# Designing a nanobody against octopus gamma-glutamylcyclotransferase

The starting design is a 118-residue nanobody modelled against gamma-glutamylcyclotransferase from octopus.

Target sequence: MTGTFFYFAFGSNLLKERLLINNKTAIFKTVAKLENYCLKFAHKSITWCGHAATIVESKHDVVWGVVYEMNTSNMDSLDKQEGVDQNIYRPIEVRVKSMNDVTYDCRTYQLLGRDFGDPSPQYKDIIVRGALASGIPNDYIEFLKSIPDNGNKKKVPIYDEILSLLENSK

Starting nanobody: QVQLVETGGGLVQPGGSLKLSCAASGSDLPINLMGWYRQAPGKQRELVATMSYYGLIDSEDSVKGRFTISRDNAKNTVYLQMNSLKPEDTAVYYCNAQIWTFFGTEYWGQGTQVTVSS

A model of the two together, with the target as the first chain:
């Protein structure tokens, strides 16, 4: 039997155009919050030239993100994209709540390592663009903008690709 | 797991031309970025040109107008047409490939020598 599952994104996949590069069947469902977690950045990414987004348990904190509905047939592909088979991210199940208090049980991904550091400015910009485009609360967007970055000045080819896709969005 | 095989290097006179080729094998995912770097003796490896799967190009200013990058996505192959070669272009040329998973994976070829000498 084929079916769907919910995926909770809190990093670059807040921007639908990023997610669709590798996940053509993803359908935006809603904006939602994950309670008792905070956003952190850990483990350097070659793709982003900086530390990648993760979530860490943290009482009284909230992570805002988006819920996508995806075909169950894409779960193995999504896990591979997150490096689950390389022990980089692990899949976890979380319960998130929309602004209208509807709950969703979602698959999401948490980094195994605690090698904390800063995102690149390019990565942060994609996260902020995704948050704006999906309608995440303004207070959280101001929080995202306030996150220190690593000042990377080297080209980030995926960032350029995404910007090009946004300009050519027919 | 991804392997890159470069061909097309050699010895050429100033003003001559060469075409480099790099074929990638062993990838289950699309190769998002392919390109060329070079390293002259005693110098650091430097970008020459890259091309994304969808055709976005980046290249070093000193080779613009002389070098043309292209790729055949069906063959997972990137090419570098080098015209008007100068002694300064003498280097080992390395193929580079990136797959844009969330952390990224980068692969390098073994390199091919290009020598421009009269």

Nothing here was measured in a lab: the structures and the effect of every swap are computer predictions. Numbering runs sequentially along each chain and follows no antibody scheme.

The nanobody's CDR3 loop, from Trp100 to Gly104, lies along target residues Ser45 to Thr47, making hydrogen bonds that involve its backbone. Leu33 in CDR1 and Ser52, Leu56 and Asp58 in CDR2 meet a second target patch, from Lys155 into the helix carrying Pro157 and Glu161. Each variant is built on the baseline, the best design so far.

## Variant 1

Problem: Binder Gly104 hydrogen bonds through its backbone to target Thr47. Is G104S a predicted upgrade?

Solution: No, a downgrade. Serine keeps that bond and adds contact with target Ile46 and Thr47, but binder Trp100 loses its bond to target Arg18, and binder Phe102 changes partners. Even a small side chain here may shift the loop. The starting design remains the baseline.

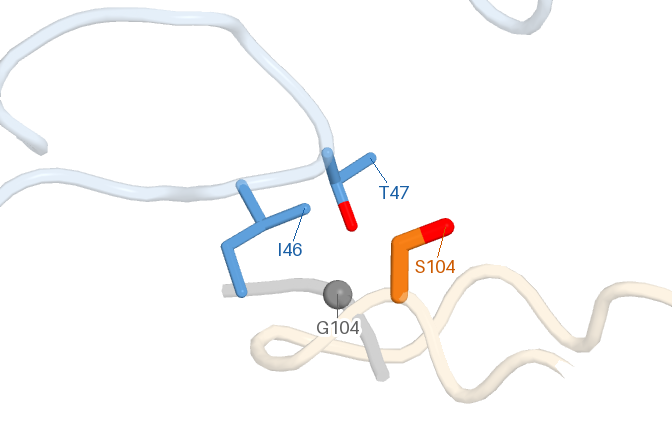
G104S beside target Ile46 and Thr47, with the old residue in gray, the new side chain in orange and target residues in blue. Throughout, dashed lines are the polar contacts of just the one model drawn; the discussion ignores those that don't recur across predictions.

## Variant 2

Problem: Binder Leu33 rests on target Pro157, while binder Phe103 sits among target His43, Ile88, Tyr89 and Leu111. Does L33S/F103R show enhanced predicted affinity over the baseline?

Solution: No, greatly diminished, and no reliable bound arrangement emerges. Serine offers less nonpolar surface, and arginine brings charge to a largely hydrophobic pocket. Either swap could be responsible, and both are dropped.

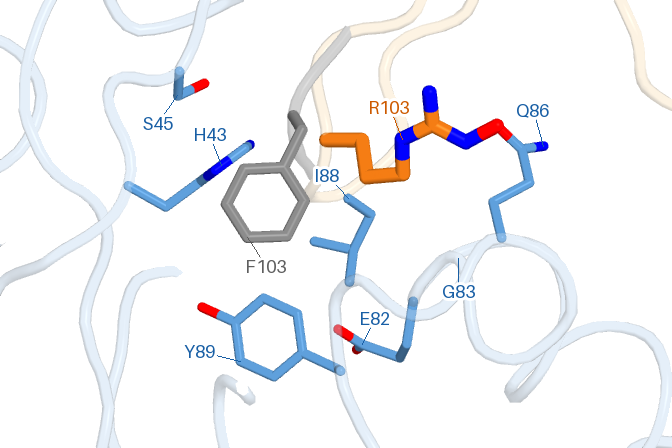
F103R with nearby target residues, including His43, Ile88 and Tyr89.

## Variant 3

Problem: L33I replaces the binder leucine on target Pro157 with its isomer. Rate its predicted effect: helps, hurts, or neutral?

Solution: Hurts badly, leaving the nanobody's placement uncertain. Isoleucine is similarly hydrophobic but branches at the beta carbon, next to the backbone, so shape probably matters here. Leucine stays.

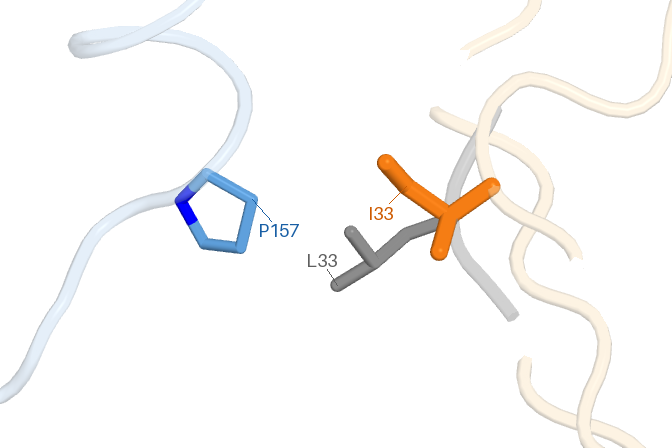
L33I beside target Pro157.

## Variant 4

Problem: Binder Ser52 hydrogen bonds to target Glu161, and binder Asp58 forms a salt bridge with target Lys155. Does S52R/D58Q sacrifice predicted binding strength?

Solution: Yes, a great deal, so neither swap is kept. The modelled complex is too uncertain to show new contacts. Arginine may crowd the serine's space, and neutral glutamine cannot form a salt bridge, but this variant does not separate their effects.

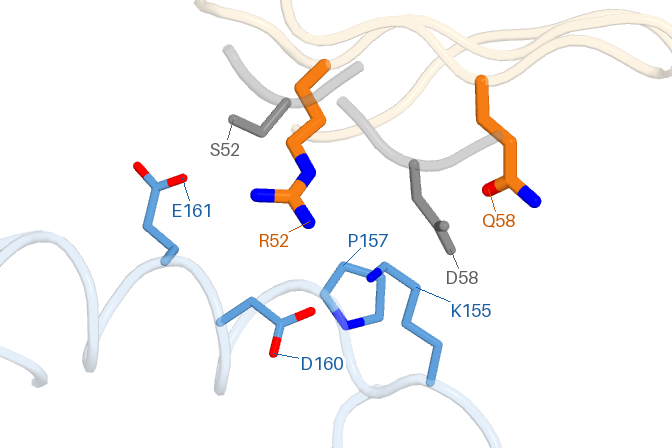
S52R/D58Q with target Lys155, Pro157, Asp160 and Glu161.

## Variant 5

Problem: Binder Trp100 lies against target Thr47, Pro157, Ile158 and Glu161, and its backbone bonds to target Arg18. Is W100L a predicted upgrade?

Solution: No, a large downgrade, with no dependable binding geometry. Tryptophan's broad double ring spans both target patches, and leucine is probably too small to do the same. Tryptophan stays.

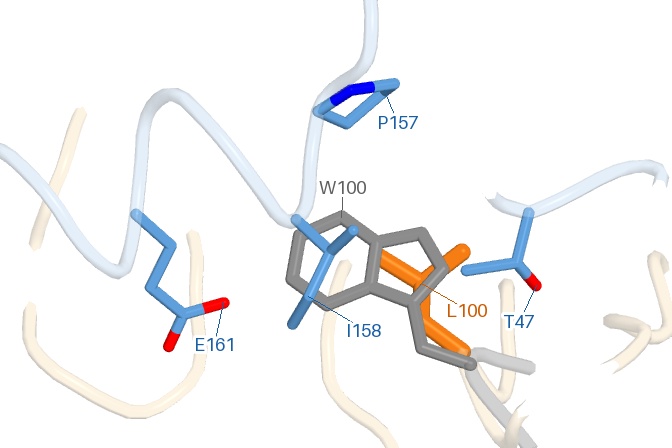
W100L with target Thr47, Pro157, Ile158 and Glu161.

## Variant 6

Problem: L33D puts an acidic side chain where the binder's leucine meets target Pro157. Does this variant show enhanced predicted affinity over the baseline?

Solution: No, diminished. Aspartate only grazes the proline, and its charged end is probably a poor partner for that nonpolar ring. The baseline is unchanged.

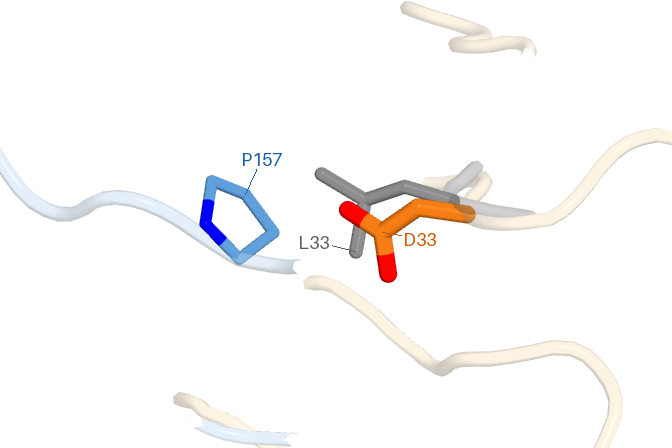
L33D beside target Pro157.

## Variant 7

Problem: L33T places a small, polar threonine at the binder's contact with target Pro157. Rate its predicted effect: helps, hurts, or neutral?

Solution: Hurts severely, and the nanobody cannot be placed with confidence. Threonine and isoleucine are both beta-branched, and both fare worse than aspartate, which branches farther out as leucine does. This suggests that bulk near the backbone fits poorly. Leucine is retained.

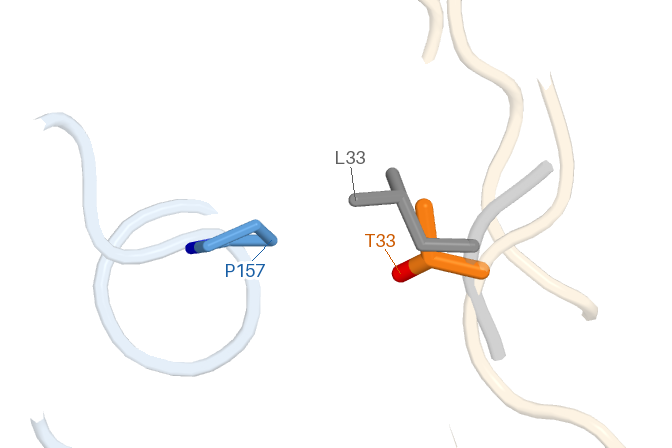
L33T beside target Pro157.

## Variant 8

Problem: W100F puts a single aromatic ring where the binder's tryptophan touches target Thr47, Pro157, Ile158 and Glu161. Does it sacrifice predicted binding strength?

Solution: Yes, though less than leucine does. Phenylalanine keeps the backbone bond to target Arg18 and still meets Pro157 and Ile158, but loses Thr47 and Glu161. Binder Phe103 also loses its bond to target Ser45. One ring appears to do only part of the job, so tryptophan remains.

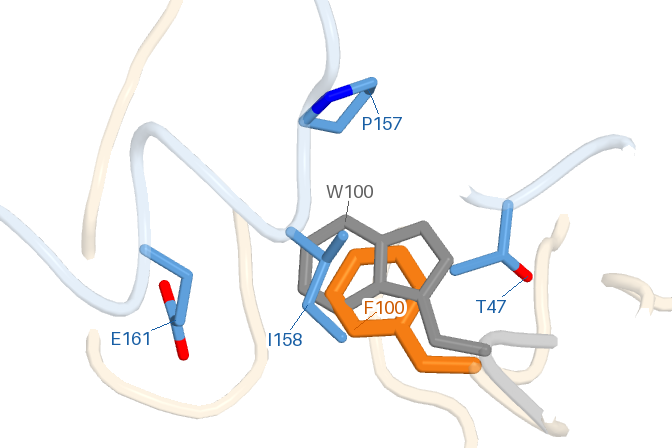
W100F with target Thr47, Pro157, Ile158 and Glu161.

## Variant 9

Problem: G104K adds a long, positive side chain where the binder's backbone bonds to target Thr47. Is it a predicted upgrade?

Solution: No, a downgrade, with no trustworthy contacts to inspect. Since serine and lysine both fall short, the loop may need glycine's small size or backbone freedom. Glycine stays.

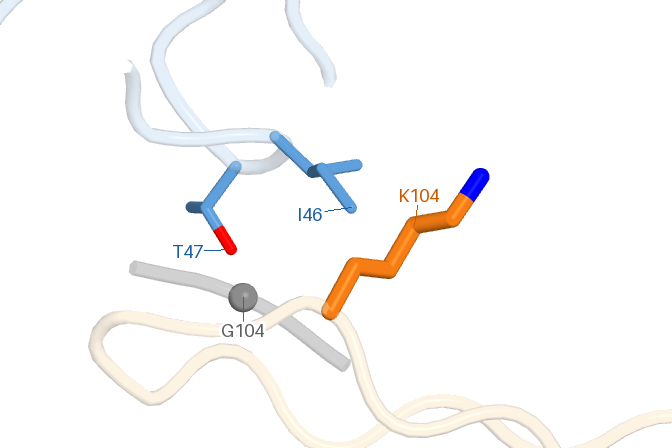
G104K beside target Ile46 and Thr47.

## Variant 10

Problem: Binder Leu33 touches target Pro157, and binder Ser52 bonds to target Glu161. Does L33I/S52D show enhanced predicted affinity over the baseline?

Solution: No, sharply diminished, and the bound arrangement is unresolved. Aspartate might repel the target's glutamate, but L33I alone already causes a large loss, so the effect of S52D is unknown. Both swaps are discarded.

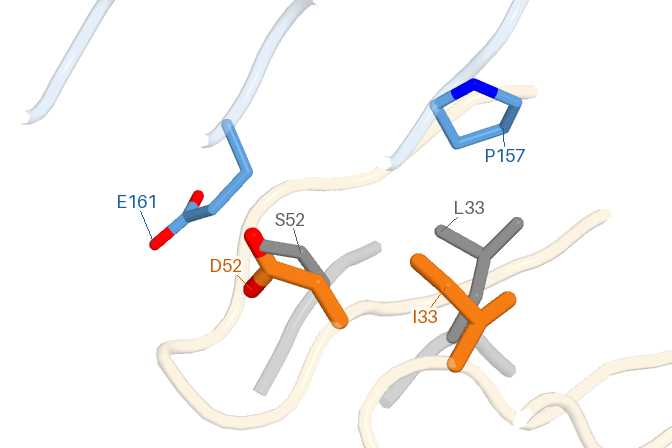
L33I/S52D with target Pro157 and Glu161.

## Variant 11

Problem: S52R alone replaces the binder serine bonded to target Glu161 with a positive residue. Rate its predicted effect: helps, hurts, or neutral?

Solution: Hurts greatly, even with binder Asp58 intact, and no convincing complex emerges. Opposite charges attract, but arginine probably lacks room where a short serine already reaches the glutamate. The baseline stands.

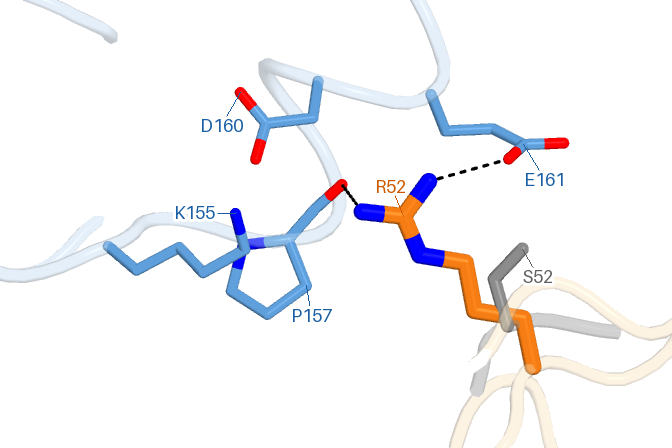
S52R with target Lys155, Pro157, Asp160 and Glu161.

## Variant 12

Problem: Binder Ile99, in CDR3, only brushes target Thr47. Does I99L sacrifice predicted binding strength?

Solution: No, predicted strength is about preserved. Leucine makes the same glancing contact, which may explain why the change of shape matters so little. With no clear gain, the swap is not carried forward.

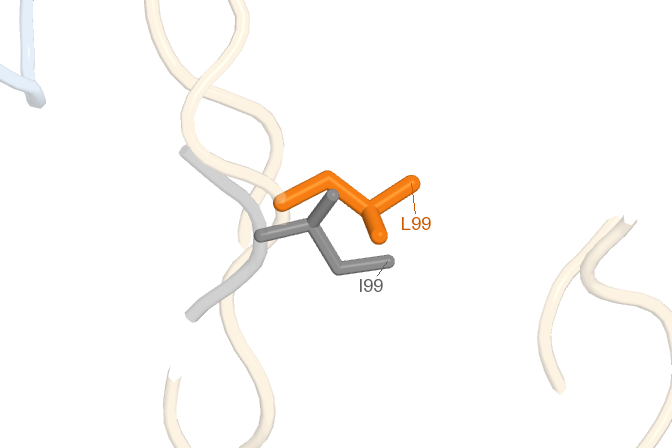
I99L, with no target residue close enough to be drawn.

## Variant 13

Problem: S52F trades the binder hydroxyl that bonds to target Glu161 for an aromatic ring. Is it a predicted upgrade?

Solution: No, a downgrade, and the nanobody's position is in doubt. Phenylalanine's side chain cannot supply the hydrogen bond and, like arginine, is much larger than serine. The site seems to suit a small hydrogen bond donor, and serine stays.

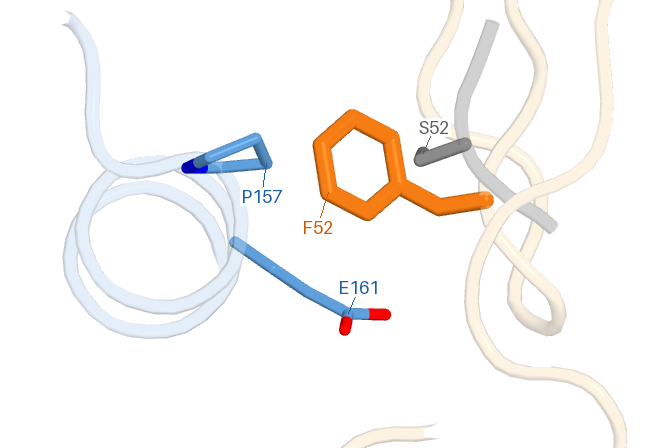
S52F with target Pro157 and Glu161.

## Variant 14

Problem: Binder Thr101 leans on target Gln81 and bonds through its backbone to target Thr47. Does T101I show enhanced predicted affinity over the baseline?

Solution: No, comparable. Isoleucine keeps both interactions, although binder Phe102 shifts its contacts and binder Phe103 loses its bond to target Ser45. Threonine's hydroxyl appears dispensable, but the swap is not adopted.

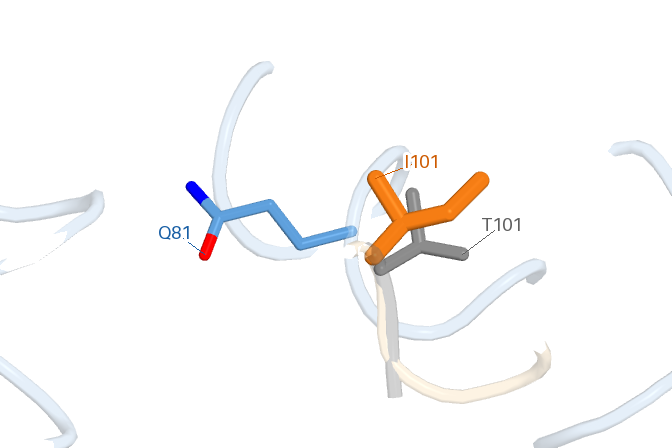
T101I beside target Gln81.

## Variant 15

Problem: Binder Ile99 skims target Thr47, while binder Phe103 nestles against target His43, Ile88, Tyr89 and Leu111. Rate the predicted effect of I99Q/F103L: helps, hurts, or neutral?

Solution: Helps, and both swaps enter the baseline. Binder Gln99 still hardly reaches the target. Binder Leu103 keeps the backbone bonds to target Ser45, Ile46 and Thr47 and most of the pocket contacts, giving up Leu111 and settling against Ser45. A smaller hydrophobic side chain may fit more comfortably, but neither swap is tested alone, so the credit belongs to the pair.

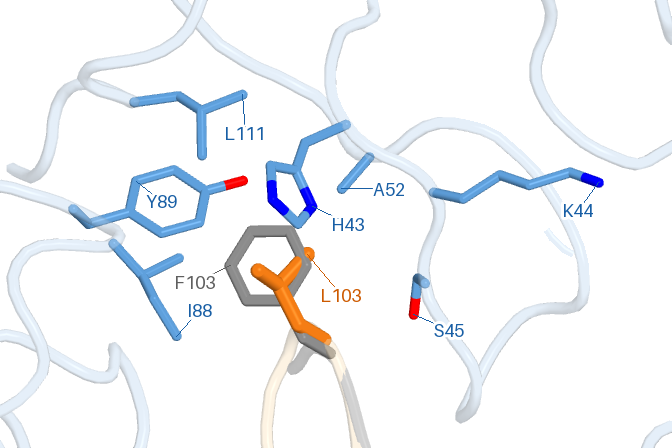
F103L with nearby target residues, including His43, Ser45, Ile88, Tyr89 and Leu111.

## Variant 16

Problem: Binder Tyr54, in CDR2, hydrogen bonds to target Lys24 and the backbone of target Ile21, and lies against target Glu161. Does Y54R sacrifice predicted binding strength?

Solution: No, predicted strength improves. Arginine exchanges those interactions for a salt bridge with target Glu161, a hydrogen bond to Ser164 and contact with Leu165. From this position it probably has room to pair its charge with the glutamate, which arginine at binder position 52 seems to lack. Y54R joins I99Q/F103L in the baseline.

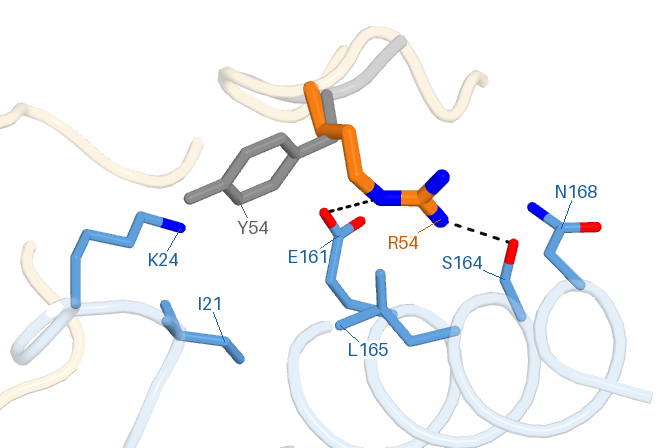
Y54R with nearby target residues, including Ile21, Lys24, Glu161, Ser164 and Leu165.

## Variant 17

Problem: Binder Phe102 contacts target Asn13, Glu82 and Tyr89, while its backbone bonds to target Ser45 and Gln81. Is F102N a predicted upgrade?

Solution: Yes, an upgrade. Asparagine no longer touches target Asn13 or Glu82, but it keeps both backbone bonds, still rests on Tyr89 and now hydrogen bonds to it. These fairly polar surroundings probably suit a small amide better than a nonpolar ring. The swap is kept.

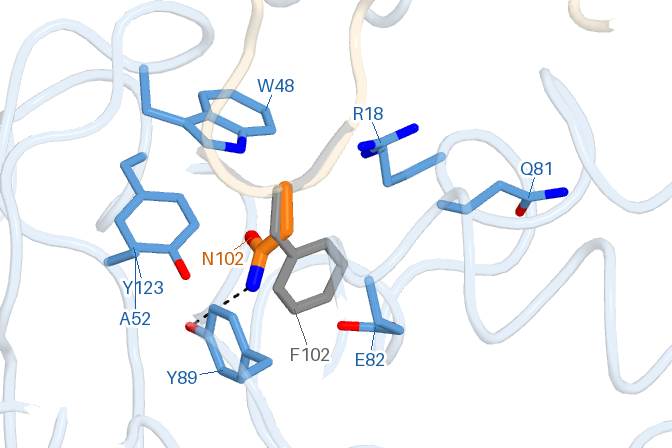
F102N with nearby target residues, including Gln81, Glu82 and Tyr89.

## The final design

The best design is I99Q/F103L with Y54R and F102N added, and it is predicted to bind far better than the start. In its modelled complex, CDR1 also engages target Lys80, through a salt bridge from binder Asp28 and contact from binder Leu29.

Final nanobody: QVQLVETGGGLVQPGGSLKLSCAASGSDLPINLMGWYRQAPGKQRELVATMSYRGLIDSEDSVKGRFTISRDNAKNTVYLQMNSLKPEDTAVYYCNAQQWTNLGTEYWGQGTQVTVSS

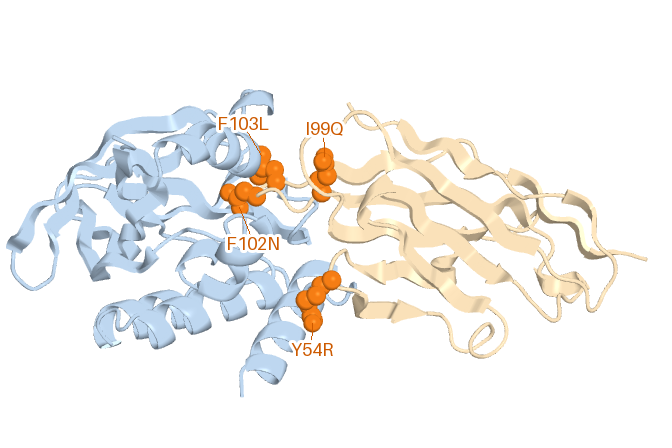
The final complex, with the target in pale blue, the binder in pale orange and the side chains that differ from the start as orange spheres.

## What this target wants

The predictions favor a CDR3 whose backbone bonds along target Ser45 to Thr47. On the binder, that goes with a broad tryptophan at 100 to span both patches, a small polar asparagine at 102 to bond with target Tyr89, and glycine at 104. Position 103 appears to suit a hydrophobic side chain, with leucine favored when paired with Gln99. Positions 99 and 101 tolerate the swaps tried.

Against the target helix, they favor binder Leu33 on target Pro157, and two binder partners for target Glu161: a short serine at 52 and a long, positive arginine at 54. Binder Leu56 and Asp58 also make contacts, though neither is tested alone.

The predictions argue against beta-branched or acidic residues at binder position 33, bulk at 52, smaller side chains at 100 and added side chains at 104. A complementary charge appears to pay off only where the residue carrying it also fits.